The target is a ribonuclease PIN domain-containing protein from Archaea.

Target sequence: MSVEKKRVLVLDATVAYSGYDPFMVSEEQYTTSKIMSEIKKNSKLAIAVNLGVVKIRDPSENVVREIIEMVKNHCEEPNLSDADISVLALAYEFSKEGANALIISDDYSLQNMAKILGLKISRYGRPFIRHILYRVKICEKCKRKYSPDYPGKTCEICGGRILSKVVKRVKVYEKSSQGN

Starting minibinder sequence: SSRIERLFRRLRRKAKTPKERDYVARTIRTARRWLAQGYSDEDVREFLRDVLRVLFGDNSDEDDDQ

Every structure and every effect on binding described here comes from computation, and none has been measured.

The first trial changes binder Phe47 to Met and Asp50 to Val, both in helix 3. Phe47 rests against target Ile47, while Asp50 lies against target Asn42 and Ile47. The modelled interaction gets much weaker, and the starting design remains the baseline. The variant cannot be placed reliably on the target. Trading a rigid ring for a flexible chain may loosen the fit, as may losing the carboxylate, but the two effects cannot be separated.

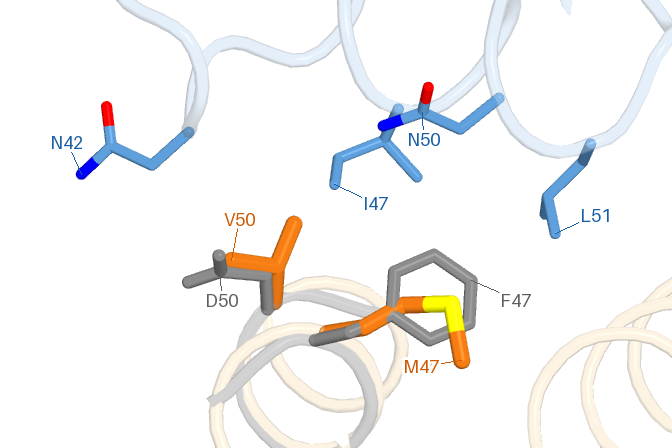
Phe47 to Met and Asp50 to Val, overlaid on the earlier pose near target Asn42, Ile47, Asn50 and Leu51, with old side chains gray, new ones orange and target residues blue. Each close-up shows one of several predicted models, with close polar atoms joined by dashes; only those that persist from model to model count as bonds in the text.

Trial 2 combines Arg26 to Glu in helix 2 with Val54 to Asn in helix 3. The arginine grazes target Leu51, Gly52 and Val53, and the valine nestles among target Phe23, Lys44 and Ile47. The pair is predicted to destabilize the complex severely and is dropped. No dependable binding arrangement emerges. A polar amide probably suits the valine's largely nonpolar surroundings poorly, although the charge reversal could also be responsible.

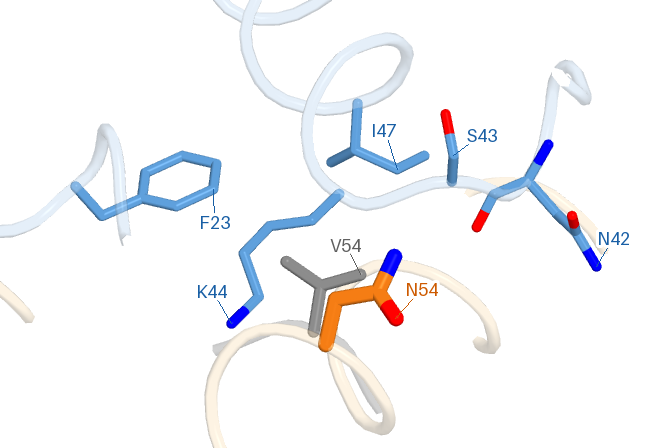
Val54 to Asn, overlaid on the earlier pose among target Phe23, Lys44 and Ile47.

In trial 3, Thr27 of binder helix 2, which only brushes target Leu51, becomes Leu. This is expected to hurt binding badly, so the threonine stays. The model no longer settles on a position for the binder. A leucine facing another leucine is chemically reasonable, which suggests that the difficulty is a lack of room for the larger side chain.

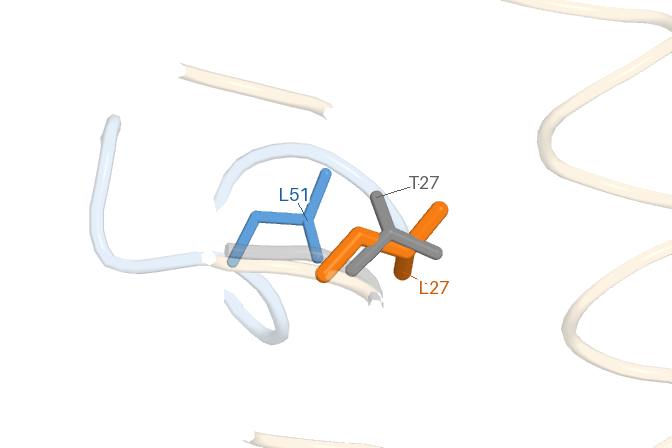
Thr27 to Leu, overlaid on the earlier pose beside target Leu51.

Trial 4 changes Trp34 to Arg in helix 2, where the indole ring leans on target Asn50. The modelled interaction gets stronger, and this variant becomes the baseline. Arg34 makes only glancing contact with that asparagine, so the contacts do not explain the gain. A flexible, charged side chain may simply suit this polar edge better than a bulky ring.

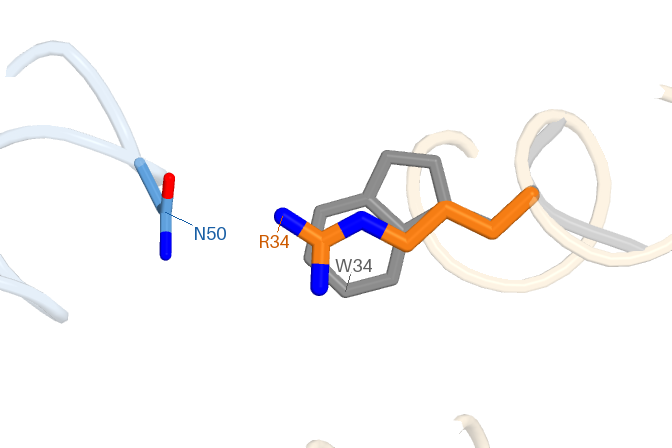
Trp34 to Arg beside target Asn50, with the old binder overlaid on the new pose.

Trial 5 changes Asp41 to Glu at a site in binder helix 3 that has no lasting contact with the target. Predicted binding is essentially unchanged, and the baseline keeps Asp41. The glutamate does not engage the target either, as might be expected when the charge is preserved and the side chain grows by just one carbon.

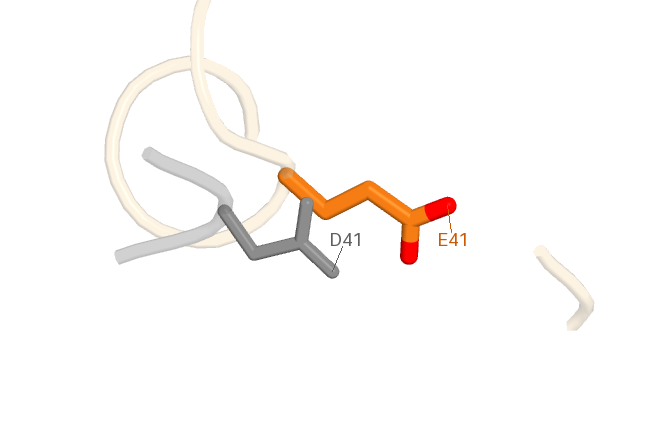
Asp41 to Glu, with no target residue near enough to be drawn.

Trial 6 changes binder Phe47 to Ile and Asp50 to Leu. Both original residues touch target Ile47, and the aspartate also meets target Asn42. A large loss of stability is predicted for the complex, and neither change is kept. As in trial 1, the binder's placement becomes uncertain. Aliphatic side chains apparently cannot stand in for this pairing of a ring and an acid, though either change could be at fault.

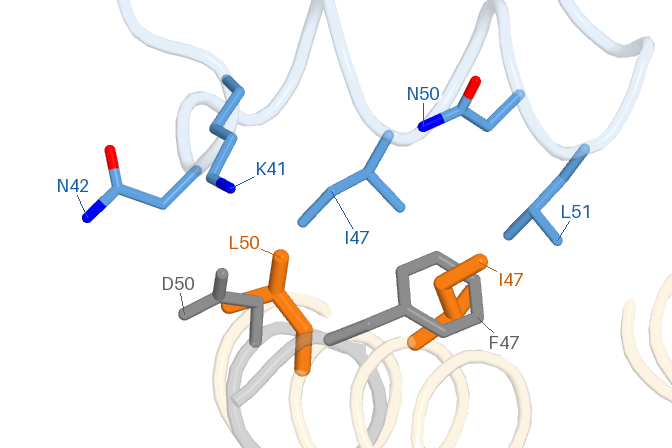
Phe47 to Ile and Asp50 to Leu near target Asn42, Ile47, Asn50 and Leu51.

Trial 7 makes two changes in helix 2, Tyr23 to Leu and Thr30 to Val. The tyrosine lies across target Phe23 and Val53, and the threonine just reaches target Asn50. Together they are expected to help binding, and both enter the baseline. Leu23 keeps the contact with target Phe23 but gives up Val53, while Val30 stays at the fringe of target Asn50. Each change removes a hydroxyl, which might make this face cheaper to bury, but the trial cannot assign credit to either.

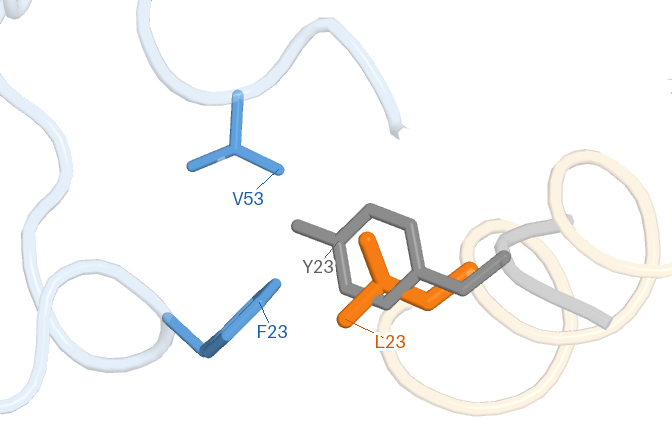
Tyr23 to Leu near target Phe23 and Val53.

In trial 8, binder Phe47, which sits against target Ile47, is changed to Leu. The modelled interaction gets weaker, so the phenylalanine is retained. Leu47 meets target Asn50 and Leu51 instead, and the binder shifts. Binder Lys19, Arg26 and Val30 gain contacts with target Met24, Val53 and Leu51, respectively. However, binder Arg53 loses its hydrogen bond to the backbone of target Asn42, and Val54 parts from target Phe23. The ring seems to hold helix 3 in a position that the smaller leucine cannot maintain.

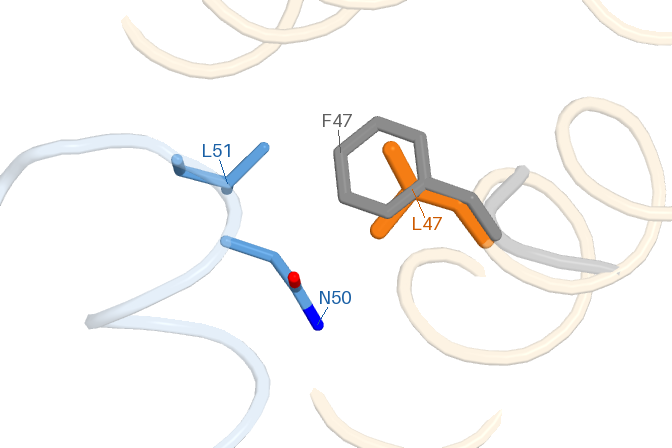
Phe47 to Leu near target Asn50 and Leu51, with the old binder overlaid on the new pose.

Trial 9 changes only binder Val54 to Ser, at the spot bounded by target Phe23, Lys44 and Ile47. This is predicted to destabilize the complex greatly and is set aside. The serine still reaches target Ile47 but loses Phe23 and Lys44. Being small and polar, it probably leaves a nonpolar hollow underfilled, an interpretation that also fits the polar replacement in trial 2.

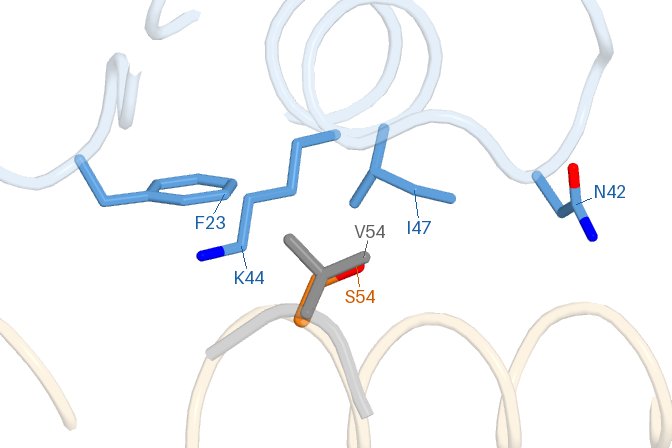
Val54 to Ser among target Phe23, Asn42, Lys44 and Ile47.

Trial 10 pairs Val30 to Ile with Phe47 to Ile in the binder. The valine skims target Asn50, and the phenylalanine presses on target Ile47. Binding is expected to suffer heavily, and the baseline stands. The model gives no trustworthy arrangement for this complex. Loss of the ring is a plausible cause given trial 8, although extra bulk at binder position 30 may contribute.

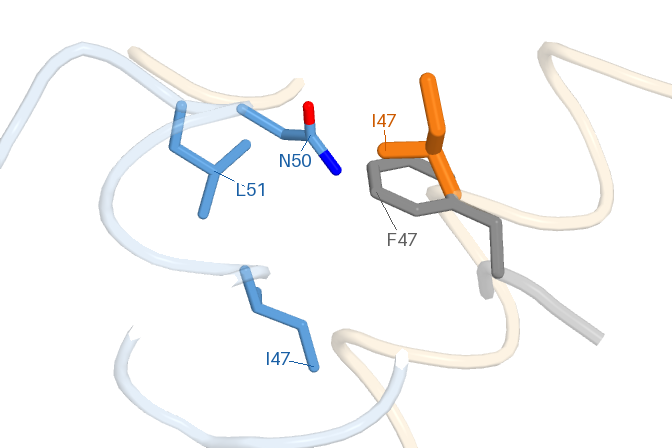
Phe47 to Ile near target Ile47, Asn50 and Leu51.

Trial 11 changes binder Arg26 to Asn and Arg53 to Ala. In the baseline, both arginines form hydrogen bonds to the target backbone, Arg26 at Leu51 and Arg53 at Asn42. The modelled interaction weakens sharply, and both arginines stay. Asn26 preserves the bond to target Leu51, whereas Ala53 falls out of contact. This points toward the lost bond at target Asn42, but the shorter, uncharged residue at binder position 26 may also carry a cost.

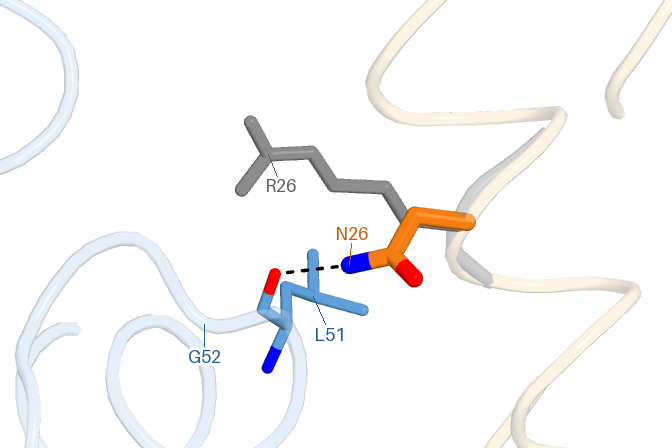
Arg26 to Asn near target Leu51 and Gly52, with the old binder overlaid on the new pose.

In trial 12, binder Arg26, with its hydrogen bond to the backbone of target Leu51, is changed to Tyr. The change is expected to hurt considerably and is not adopted. Where the binder sits is now unclear. A long, flexible hydrogen-bond donor can probably approach this stretch of backbone in a way that a stiff aromatic ring cannot.

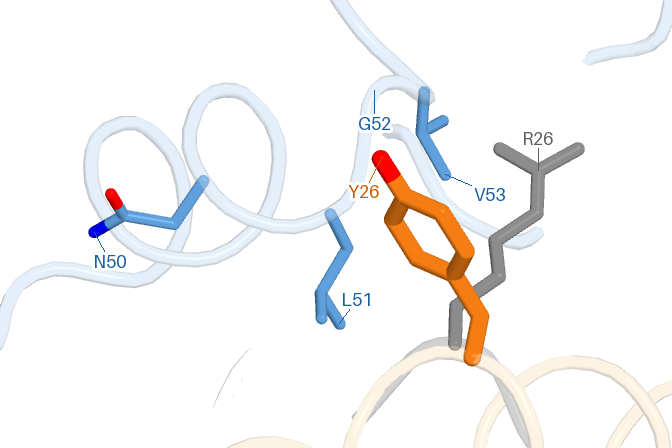
Arg26 to Tyr near target Asn50, Leu51, Gly52 and Val53.

Trial 13 changes binder Leu23 to Phe and Val54 to Ile. Both existing residues touch target Phe23, and the valine also contacts target Lys44 and Ile47. The combination is predicted to destabilize the complex, leaving the baseline as it is. The new phenylalanine reaches target Val53 as well as Phe23, and Ile54 keeps the valine's partners, but the binder moves. Added bulk at either site may disturb the fit even though both remain hydrophobic.

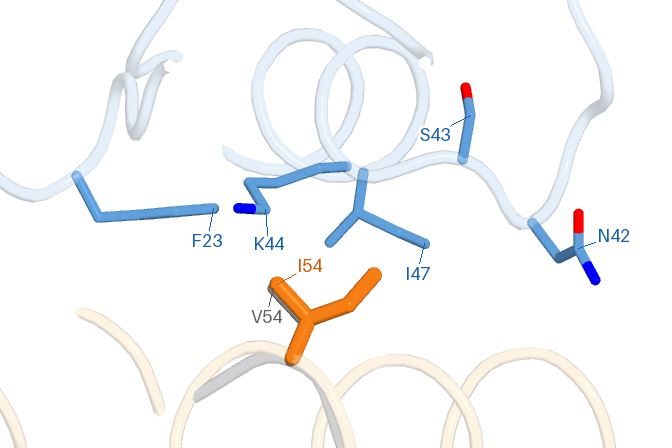
Val54 to Ile among target Phe23, Lys44 and Ile47, with the old binder overlaid on the new pose.

Trial 14 changes Phe47 to Gln and Leu55 to Tyr in helix 3, where they contact target Ile47 and Phe23, respectively. The modelled interaction becomes far weaker, and neither is carried forward. Gln47 does not engage the target, while Tyr55 hydrogen-bonds to target Asp21 and lies against Lys44 and Ile47. The binder shifts, bringing its Lys19, Asp22 and Arg26 against target Met24, Phe23 and Val53, respectively. As in trial 8, binder Arg53 loses its bond to target Asn42, and Val54 leaves target Phe23. The new contacts seem unable to compensate for unseating helix 3.

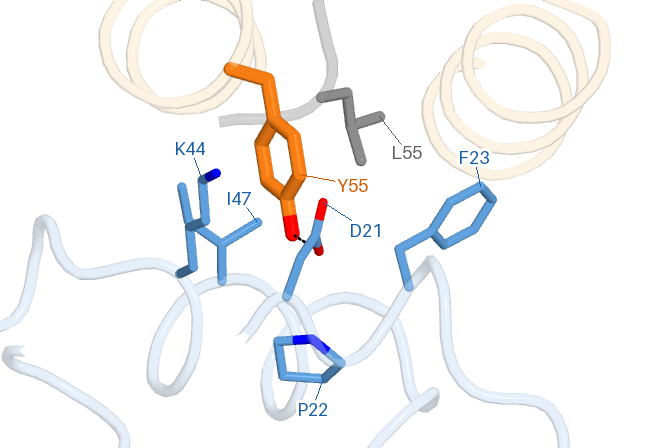
Leu55 to Tyr near target Asp21, Phe23, Lys44 and Ile47.

Trial 15 changes Ser2 to Asn in helix 1 and Thr27 to Ala in helix 2. The serine makes no persistent contact with the target, and the threonine lightly touches target Leu51. These changes are predicted to stabilize the complex and form the new baseline. Asn2 remains out of contact and Ala27 still brushes target Leu51, but binder Leu55 now reaches that leucine too. A smaller residue at position 27 may allow a closer fit, consistent with trial 3, though the alanine is not tested alone.

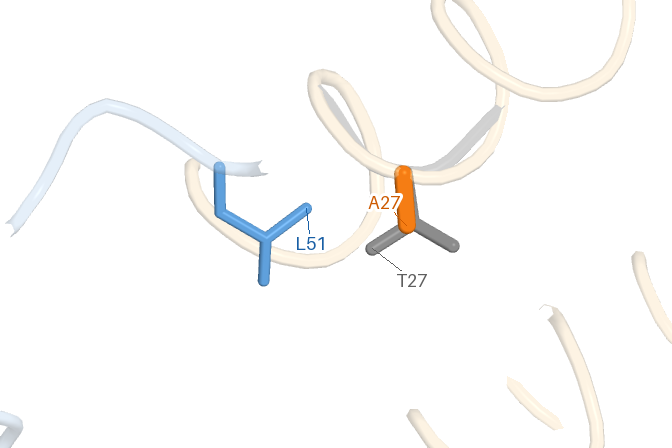
Thr27 to Ala beside target Leu51, with the old binder overlaid on the new pose.

Trial 16 returns binder Val30, at the edge of target Asn50, to Thr. The modelled interaction gets weaker, so the valine is kept. Threonine makes the same faint contact, leaving the loss unexplained by contacts alone. Because the two residues are similar in shape, the site seems to prefer a methyl group to a hydroxyl, which suggests that Val30 contributes to the gain in trial 7.

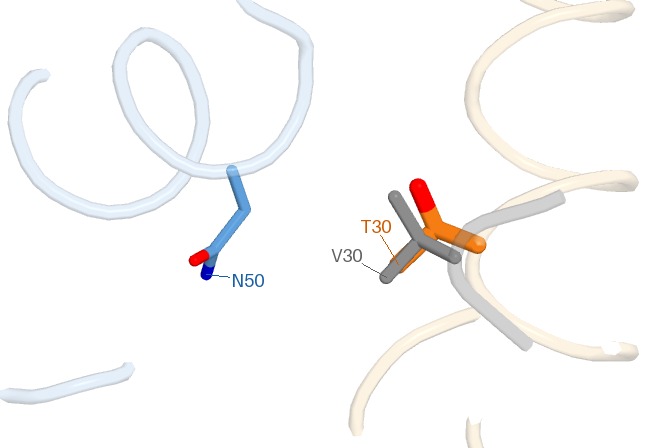
Val30 to Thr beside target Asn50.

Trial 17 changes binder Leu23 to Glu and Phe47 to Trp. The leucine rests on target Phe23, and the binder's phenylalanine now spans target Ile47 and Asn50. The computed result is a severe destabilization, and both changes are discarded. The variant has no well-defined position on the target. A charge beside target Phe23 could be costly to bury, and the indole could be too large for its site.

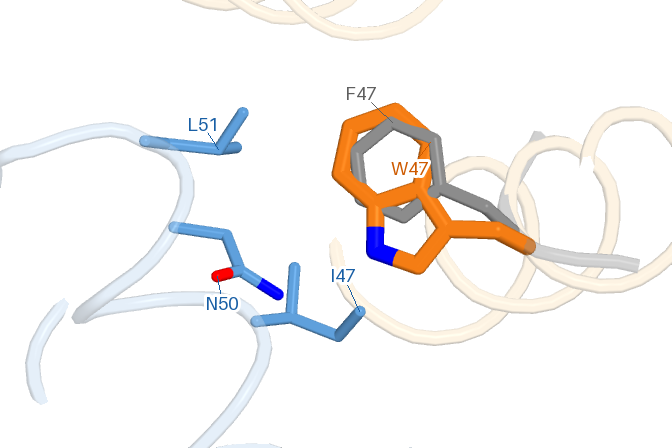
Phe47 to Trp, overlaid on the earlier pose near target Ile47, Asn50 and Leu51.

Trial 18 changes binder Leu23 to Tyr and Val30 to Thr, restoring the starting residues. The leucine contacts target Phe23, while the valine grazes target Asn50. This reversal is expected to hurt, and the baseline holds. Tyr23 regains target Val53 alongside Phe23, and Thr30 still skims target Asn50, but binder Leu55 loses target Leu51. Since Thr30 alone is already unfavorable in the model, the tyrosine's share is uncertain.

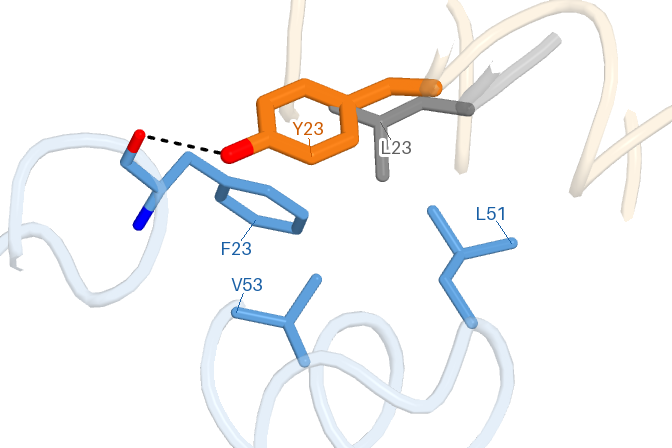
Leu23 to Tyr near target Phe23, Leu51 and Val53.

The best design overall is the one from trial 15, which carries Ser2 to Asn, Tyr23 to Leu, Thr27 to Ala, Thr30 to Val and Trp34 to Arg. Its modelled interaction is much stronger than that of the starting design, and its interface is predicted with confidence.

Final sequence: SNRIERLFRRLRRKAKTPKERDLVARAIRVARRRLAQGYSDEDVREFLRDVLRVLFGDNSDEDDDQ

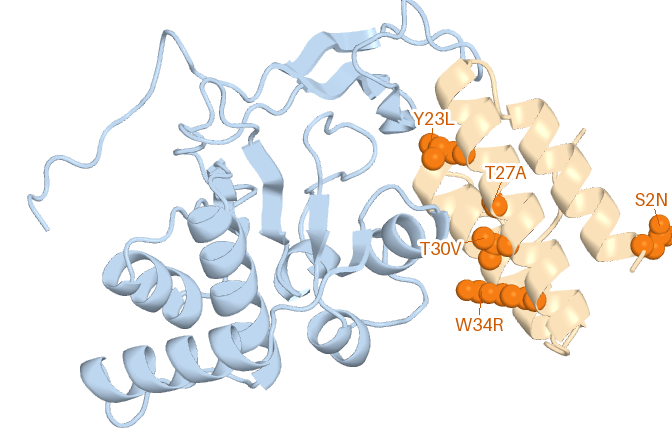
The whole final complex, with the target pale blue, the binder pale orange and the side chains that differ from the start as orange spheres.

The predictions favor a binder that covers target Phe23, Ile47 and Leu51 with closely fitted nonpolar side chains. On binder helix 3, this means Phe47 against target Ile47 and Asn50, a compact hydrophobic Val54 among target Phe23, Lys44 and Ile47, and Leu55 against target Phe23 and Leu51. Leu23 adds to the cover of target Phe23 from helix 2. Around this patch, binder Arg26 and Arg53 hydrogen-bond to the target backbone at Leu51 and Asn42, and Asp50 lies against target Asn42 and Ile47. The evidence for binder Leu23, Asp50, Arg53 and Leu55 comes only from paired changes, so their individual importance is less certain.

At the margins of the binder's interface, the predictions favor a small residue at position 27, valine over threonine at 30, and arginine over tryptophan at 34. They argue against replacing the phenylalanine at binder position 47, putting a polar residue at 54 or a tyrosine at 26, and enlarging 27. They also disfavor gaining new contacts at the price of shifting helix 3 out of its seat.